# Substitutions in an antibody Fv against a RelE/ParE family toxin

The target, a type II toxin-antitoxin system RelE/ParE family toxin from Methanomicrobiales: MTFRLMVDKRALGFLNSLEAKDQRIIKEKLKILQENPYPGSDGDKEKLHTNKKRESYRLHVARSFTVIYNINPDDNLVFITHIMSIEKAHRRYGRI

The starting Fv: VH: EVQLVESGGGLVQPGGSLRLSCAASGFTLDYYWMSWVRQAPGKGLEWVATIDNLLDEIYYLDSVKGRFTISRDSSKNTLYLQMNSLRAEDTAVYYCAPEYFGRVEYWGQGTLVTVSS VL: DIQMTQSPSSLSASVGDRVTITCKASQNIARGLAWYQQKPGKAPKTLIYLARRLDTGVPSRFSGSGSGTDFTLTISSLQPEDFATYFCLQLQSRPLTFGQGTKVEIK

Predicted starting complex, target first:
Amino acid sequence: MTFRLMVDKRALGFLNSLEAKDQRIIKEKLKILQENPYPGSDGDKEKLHTNKKRESYRLHVARSFTVIYNINPDDNLVFITHIMSIEKAHRRYGRI
Amino acid sequence: EVQLVESGGGLVQPGGSLRLSCAASGFTLDYYWMSWVRQAPGKGLEWVATIDNLLDEIYYLDSVKGRFTISRDSSKNTLYLQMNSLRAEDTAVYYCAPEYFGRVEYWGQGTLVTVSS
Amino acid sequence: DIQMTQSPSSLSASVGDRVTITCKASQNIARGLAWYQQKPGKAPKTLIYLARRLDTGVPSRFSGSGSGTDFTLTISSLQPEDFATYFCLQLQSRPLTFGQGTKVEIK
């Protein structure tokens, strides 16, 4: 069963503001979340350890971008909360 | 105020073409999964096509694949359905259907397409 | 493709009756189901989404339940304006598929 992707409107706005090449790279990588949003041997996804009760995850994209998302397994949903540059993600790591 | 206005329907002969438009106001269609849904007279609803706003993926009902093309123009906040090689079974009211967070959030009044000799 | 089997296809009821309509999915759709009301000559109106959530402005006499494959729409006390056709829609996977509808008629 594939996961349904949903996206925060501001995250989508950020994605749409990028150069076409970067949009394609991020979109292609996001397809991975439909098939398997959980961390595995690929090393591109990791669970974030935050003080929030909701489990959050990070997907690394082309060493340039980070995607922050939540998984709701009961609804078979992945909700993308943030898309940001890796530089911005380092400044804000753990606060999401 | 949210509005969806479907247009472009009409009477056409089998084998003909029509282009449907769905003009949206009060929201940005780029943030929605946009679908066309049709309803033949006296019948149930049938999904026709979707354009995915996140992954840019496009999906079609098998019976319309190769004949219909869904597209959008973000500058006009408008969704399109180009319908070619029309058949009698394509006769229906066509609705533009913006999907967000588990539902079609808005429904317009639809535009009638009649395919008849 | 996911088939949605809706029952009954029609029912007759009186004002004040409790009405129950079911949809069964041919495979697991989690909670990716919505319920719609449609009156003749009108566009559909959203009632319930994500199987259980009441849409804005919808009276509280409408409720939804279920997950996986079995889903129920309930109208706790039928009102005159509720005589209509009701249908479910699965939005978990493509193609989107609809139940065939349930016509609720005055008895």
């Amino acid at each position: 069963m594939t996961f349904r992707l949903m996206v925060d409107k501001r995250a989508l706005g950020f994605l749409n503001s990028l150069e076409a090449k970067d949009q394609r790279i991020i979109k292609e990588k996001l397809k991975i979340l439909q098939e398997n949003p959980y961390p595995g041997s690929d090393g591109d996804k990791e669970k974030l350890h935050t003080n929030k009760k909701r489990e959050s995850y990070r997907l690394h994209v082309a060493r340039s971008f980070t995607v922050i998302y939540n998984i709701n397994p009961d609804d078979n949903l992945v909700f993308i909360t943030h898309i940001m540059s890796i530089e911005k993600a380092h400044r804000r790591y753990g606060r999401i | 105020e949210v509005q969806l206005v479907e247009s472009g329907g009409g009477l056409v002969q089998p084998g003909g073409s029509l282009r449907l438009s769905c003009a949206a106001s009060g929201f940005t269609l780029d943030y929605y999964w946009m679908s066309w849904v049709r309803q033949a007279p006296g019948k149930g609803l049938e999904w026709v096509a979707t354009i995915d706003n996140l992954l840019d993926e496009i999906y079609y009902l098998d019976s319309v694949k190769g004949r219909f093309t869904i597209s959008r123009d973000s500058s006009k906040n408008t969704l399109y359905l180009q319908m070619n090689s029309l058949r009698a079974e394509d006769t229906a009211v066509y609705y533009c259907a913006p999907e967000y967070f588990g539902r079609v959030e808005y429904w317009g009044q639809g535009t009638l397409v009649t395919v008849s000799s | 493709d996911i088939q949605m089997t809706q029952s009954p296809s029609s029912l007759s009821a009186s004002v004040g009756d409790r009405v129950t309509i079911t949809c069964k999915a041919s495979q697991n759709i989690a909670r990716g189901l919505a319920w719609y009301q449609q009156k003749p000559g009108k566009a559909p109106k959203t009632l319930i989404y994500l199987a259980r959530r009441l849409d804005t402005g919808v009276p509280s006499r409408f409720s939804g339940s279920g997950s996986g494959t079995d889903f129920t729409l309930t109208i706790s006390s039928l009102q005159p304006e509720d005589f209509a056709t009701y249908f479910c829609l699965q939005l978990q996977s493509r193609p989107l598929t609809f139940g065939q509808g349930t016509k609720v008629e005055i008895k």

The site spans a target strand (R4 to V7), helical residues including K9, L12, K27, L30 and K31, and a patch around D75. Numbering is sequential along each chain. All structures and binding effects here are computed, and none is measured.

## Light-chain R31P

Light-chain R31, in CDR-L1, grazes target D75. With proline there, the predicted result is impaired binding. No reliable pose emerges, but proline may distort the loop or forfeit a charge attraction.

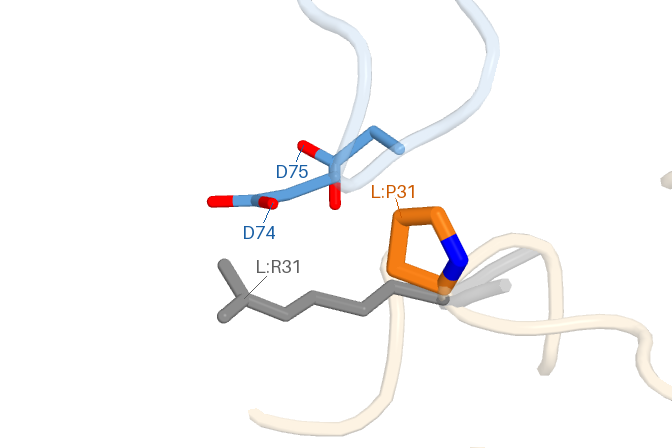
Light-chain R31P overlaid on the earlier pose near target D74 and D75, with the old side chain gray, the new orange and target residues blue. Only one of the repeated predictions is pictured each time, with dashes for its possible hydrogen bonds; some don't hold up in repeat predictions, and the text doesn't count them.

## Heavy-chain N53E

Heavy-chain N53, in CDR-H2, rests against target L12. When glutamate replaces it, binding should weaken. The pose is uncertain, though a charge plausibly sits poorly beside leucine.

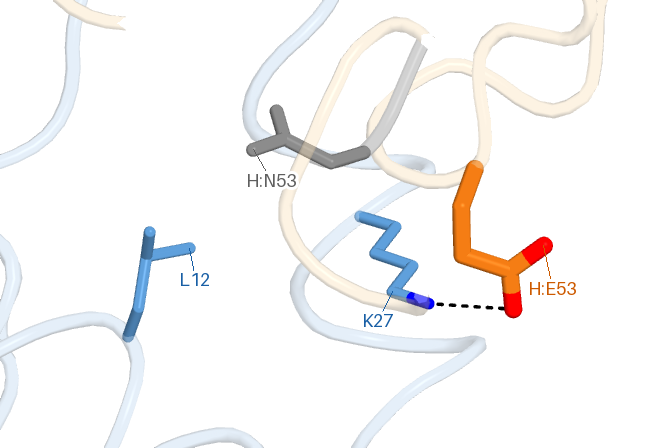
Heavy-chain N53E with target L12 and K27.

## Light-chain R31Y

Tyrosine replaces the arginine bordering target D75. Against the best design so far, this candidate loses on predicted affinity. Its contacts are unresolved, but both substitutions here remove a positive charge, which this acidic patch may prefer.

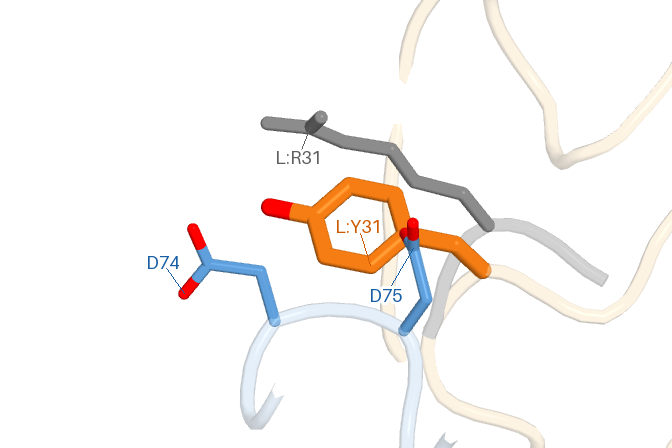
Light-chain R31Y with target D74 and D75.

## Heavy-chain Y31I, L54G and E57L

Heavy-chain Y31 touches target K9 and L12, heavy-chain L54 nestles against target L5, V7 and L30, and heavy-chain E57 skims target K31 and Q34. The modelled interaction loses strength, with no dependable pose. Lost hydrophobic packing is a plausible cause, but no substitution is isolated.

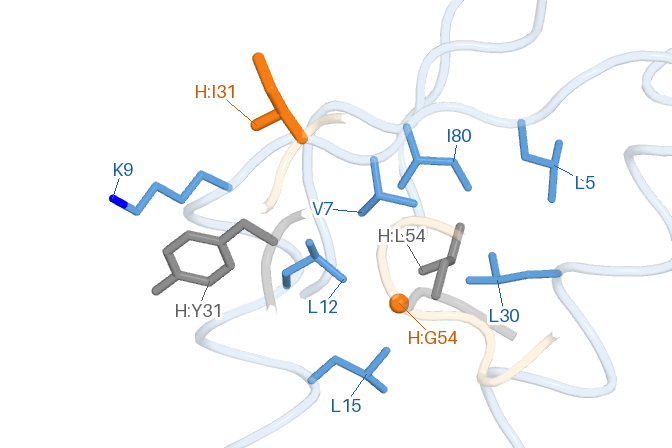
Heavy-chain L54G and Y31I with target L5, V7, K9, L12 and L30.

## Heavy-chain Y31W

Tryptophan replaces the CDR-H1 tyrosine lying on target K9 and L12. This candidate is predicted to bind about the same and is not kept. The larger ring meets the same residues, apparently adding little.

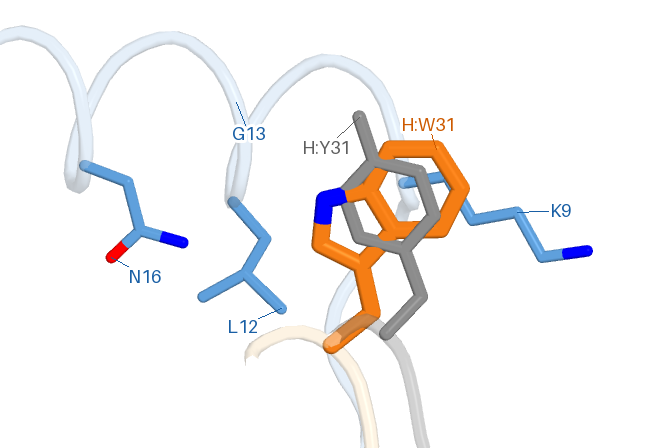
Heavy-chain Y31W with target K9, L12, G13 and N16.

## Light-chain A30Y

Light-chain A30, in CDR-L1, contacts target D75. With tyrosine, computed binding improves, and the substitution is kept. The ring reaches target N76 as well as D75, probably covering surface that a methyl group cannot.

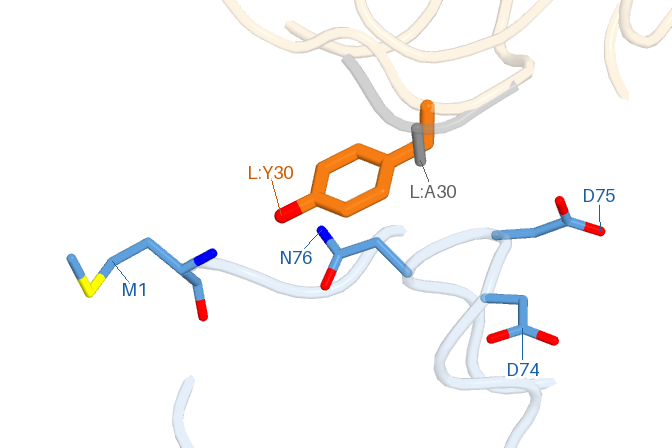
Light-chain A30Y with target M1, D74, D75 and N76.

## Heavy-chain F101N, light-chain G32Q and Q92G

Heavy-chain F101 leans on target M6. Light-chain G32 and Q92 brush target R4, the latter also D75 and N76. The predicted effect of replacing them together is impairment. Without a trustworthy pose, the cause stays open.

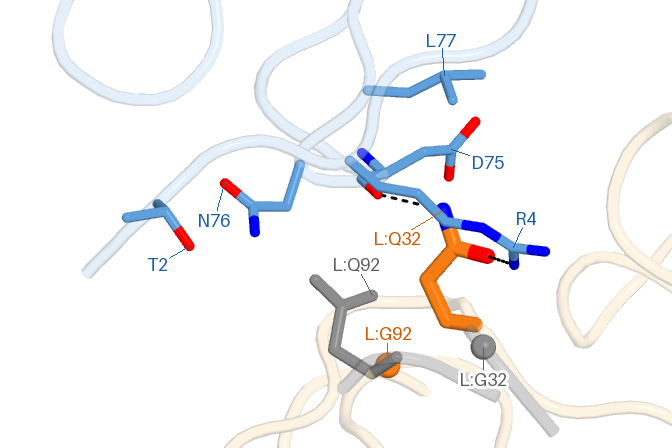
Light-chain G32Q and Q92G with target T2, R4, D75 and N76.

## Heavy-chain G102L

Heavy-chain G102, in CDR-H3, hardly reaches target M6. When leucine is introduced, binding should strengthen, so it is carried forward. Leucine settles against target R4 and L77, likely filling vacant space, and heavy-chain W33 picks up contact with target R4.

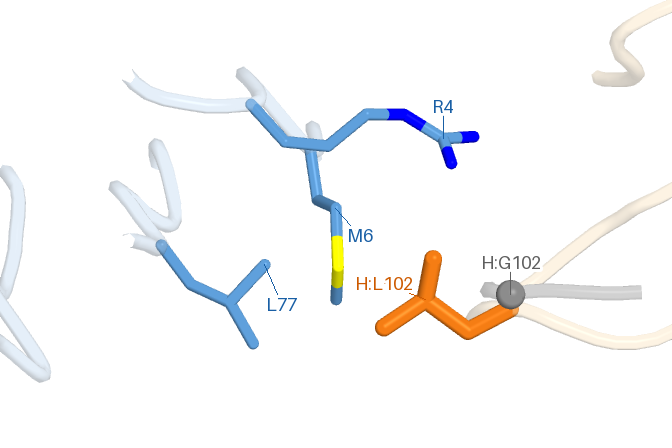
Heavy-chain G102L with target R4, M6 and L77.

## Heavy-chain Y100W

Heavy-chain Y100, in CDR-H3, lies along target K9 and hydrogen-bonds to the target V7 backbone. The tryptophan candidate roughly ties on predicted affinity, and tyrosine stays. Packing on target K9 persists without the hydrogen bond; perhaps the broader ring compensates.

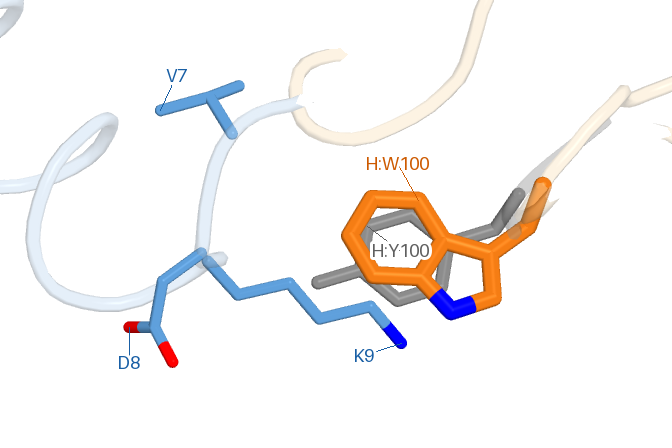
Heavy-chain Y100W with target V7, D8 and K9.

## Light-chain Y30Q

Glutamine replaces the tyrosine covering target D75 and N76. The modelled interaction is far weaker than that of the best design so far. No pose is convincing, but with alanine also inferior, the ring's broad surface seems important.

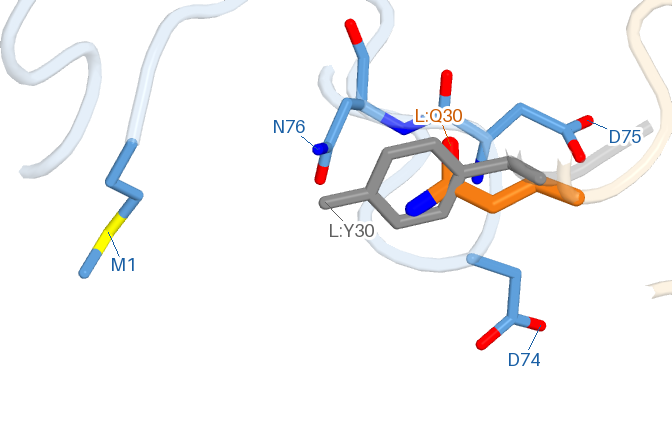
Light-chain Y30Q with target M1, D74, D75 and N76.

## Heavy-chain E99R

Heavy-chain E99, in CDR-H3, forms a salt bridge with target R4. The arginine candidate is expected to bind far worse. Positive charges now sit close together, and heavy-chain W33 loses contact with target R4. Attraction has probably become repulsion.

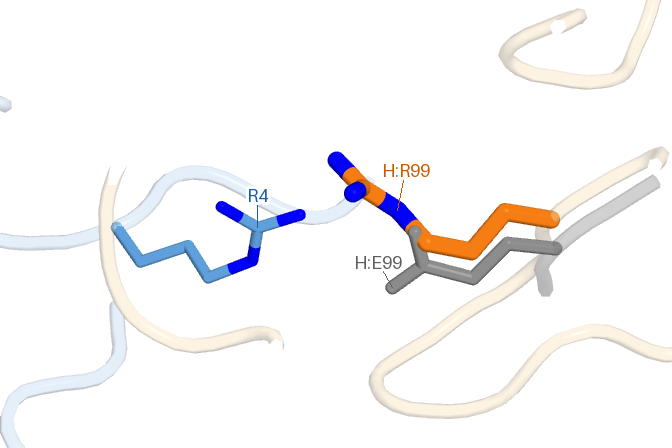
Heavy-chain E99R with target R4.

## Heavy-chain L54W and Y100R, light-chain R94L

Heavy-chain L54 contacts target L5, V7 and L30, heavy-chain Y100 engages target V7 and K9, and light-chain R94 just reaches target Q34. With all three replaced, computed binding deteriorates sharply. The pose is unresolved; crowding by tryptophan or repulsion between arginine and target K9 could contribute.

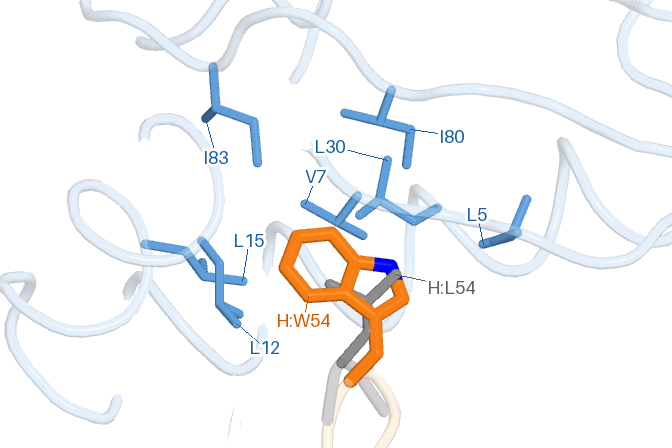
Heavy-chain L54W with target L5, V7, L12 and L30.

## Light-chain G32Q

Light-chain G32, in CDR-L1, has no lasting target contact at this stage. Changing it to glutamine brings a predicted enhancement, which is kept. Glutamine rests on target R4 and hydrogen-bonds to the backbone of target D75 and N76, likely anchoring the loop. Heavy-chain E57 also gains a salt bridge with target K31, and light-chain Q92 a hydrogen bond to target N76.

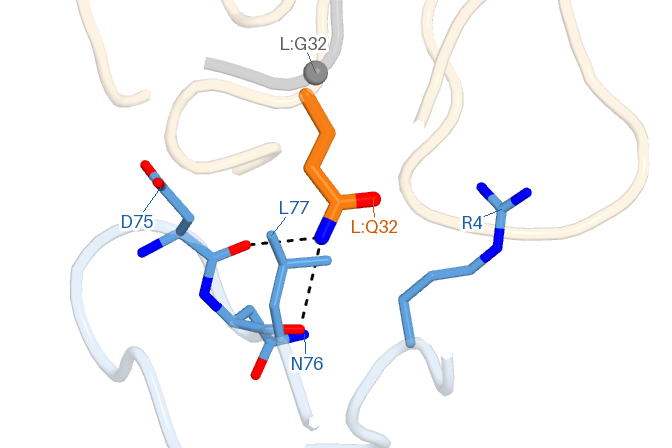
Light-chain G32Q with target R4, D75, N76 and L77.

## Heavy-chain N53P and F101N, light-chain Q92G

Heavy-chain N53 and F101 touch target L12 and M6, respectively, while light-chain Q92 hydrogen-bonds to target N76 and the T2 backbone. When all three substitutions are applied, binding should strengthen, and they are carried forward.

Proline retains target L12, asparagine retains target M6 and hydrogen-bonds to the V7 backbone, and glycine gives up glutamine's bonds. Heavy-chain Y31 and W33 gain contact with target G13 and V7, respectively, while heavy-chain L102 leaves target M6. No single substitution can be credited. Heavy-chain F101N with light-chain G32Q and Q92G fares poorly earlier, without heavy-chain P53 and L102, so context appears to matter.

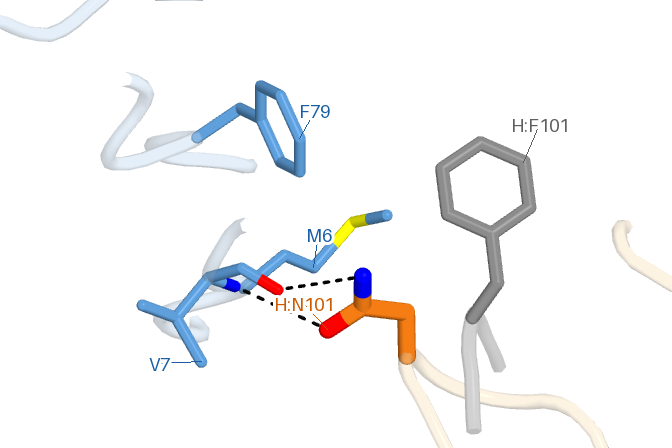
Heavy-chain F101N with target M6, V7 and F79.

## Heavy-chain E99Q and E105Q, light-chain G92W

Heavy-chain E99 pairs with target R4, whereas heavy-chain E105 and light-chain G92 make no stable contact. This candidate loses heavily on predicted affinity. Neither glutamine holds the target, although tryptophan meets target T2 and N76 and makes a backbone hydrogen bond to R4. The lost salt bridge is the likeliest cause, consistent with heavy-chain E99R, but is not isolated here.

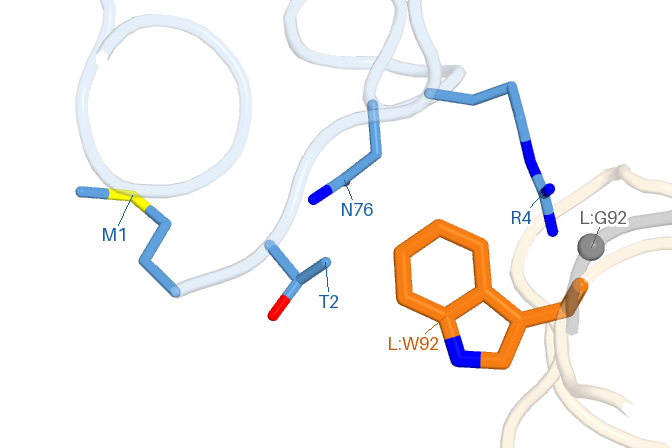
Light-chain G92W with target M1, T2, R4 and N76.

## Heavy-chain T28S and L54V, light-chain L91F

Heavy-chain T28 lacks a steady target partner, heavy-chain L54 touches target L5, V7 and L30, and light-chain L91 makes a backbone hydrogen bond to target R4. The modelled interaction loses strength. Serine stays unengaged, and phenylalanine keeps the bond while adding packing against target R4. Valine reaches only target V7, which may outweigh that gain.

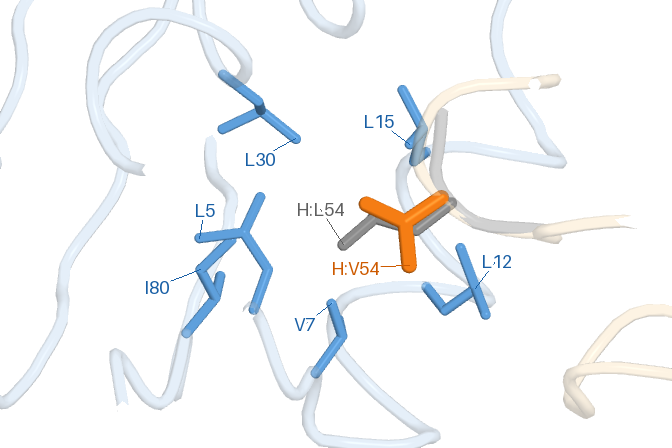
Heavy-chain L54V with target L5, V7 and L30.

## Heavy-chain L54V

Only the leucine against target L5, V7 and L30 changes. This candidate is predicted to bind worse than the best design so far. Valine again contacts just target V7, suggesting it is too short to span this hydrophobic patch.

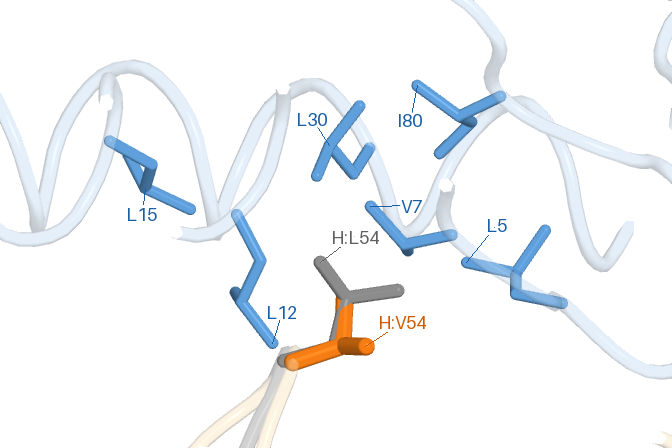
Heavy-chain L54V with target L5, V7, L30 and I80.

## Heavy-chain M34L

Heavy-chain M34, in CDR-H1, makes no persistent target contact. With leucine, computed binding is essentially unchanged, and methionine stays. Leucine is equally uninvolved, which probably explains the tie.

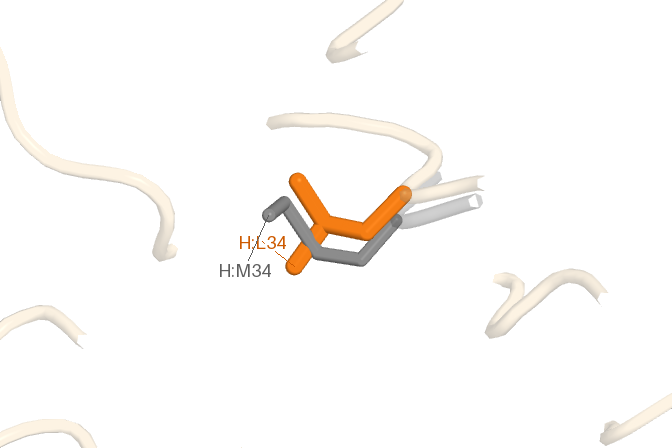
Heavy-chain M34L, with no target residue near enough to draw.

## The resulting design

The best design overall: VH: EVQLVESGGGLVQPGGSLRLSCAASGFTLDYYWMSWVRQAPGKGLEWVATIDPLLDEIYYLDSVKGRFTISRDSSKNTLYLQMNSLRAEDTAVYYCAPEYNLRVEYWGQGTLVTVSS VL: DIQMTQSPSSLSASVGDRVTITCKASQNIYRQLAWYQQKPGKAPKTLIYLARRLDTGVPSRFSGSGSGTDFTLTISSLQPEDFATYFCLQLGSRPLTFGQGTKVEIK

It carries heavy-chain N53P, F101N and G102L with light-chain A30Y, G32Q and Q92G. It is predicted to bind far better than the starting Fv, with moderate confidence in the modelled interface.

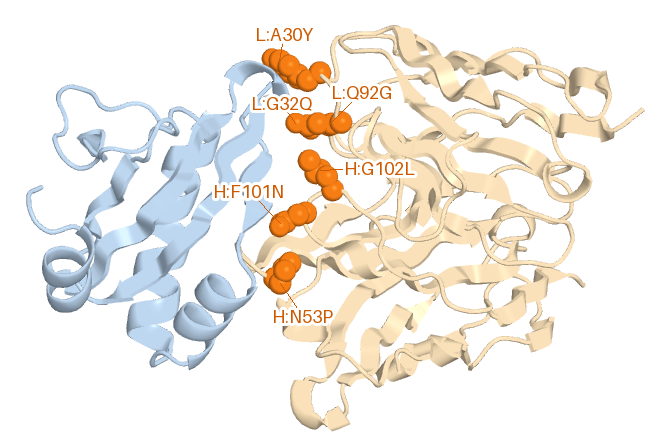
The final complex, with the target pale blue, the binder pale orange and changed side chains as orange spheres.

## What this target wants from a binder

Around target R4, the predictions favor an acidic side chain at heavy-chain 99 and leucine at heavy-chain 102. Target L5, V7 and L30 suit leucine at heavy-chain 54. Target D75 and N76 favor tyrosine at light-chain 30, arginine at light-chain 31 and a hydrogen-bonding glutamine at light-chain 32. Beside target K9, either tyrosine or tryptophan serves at heavy-chain 31 and 100. Heavy-chain P53 and N101 with light-chain G92 are supported only as a set.

The predictions argue against reversing, and probably neutralizing, the charge at heavy-chain 99. They also disfavor shortening heavy-chain L54, placing glutamate at heavy-chain 53, and removing the ring at light-chain 30 or the positive charge at light-chain 31.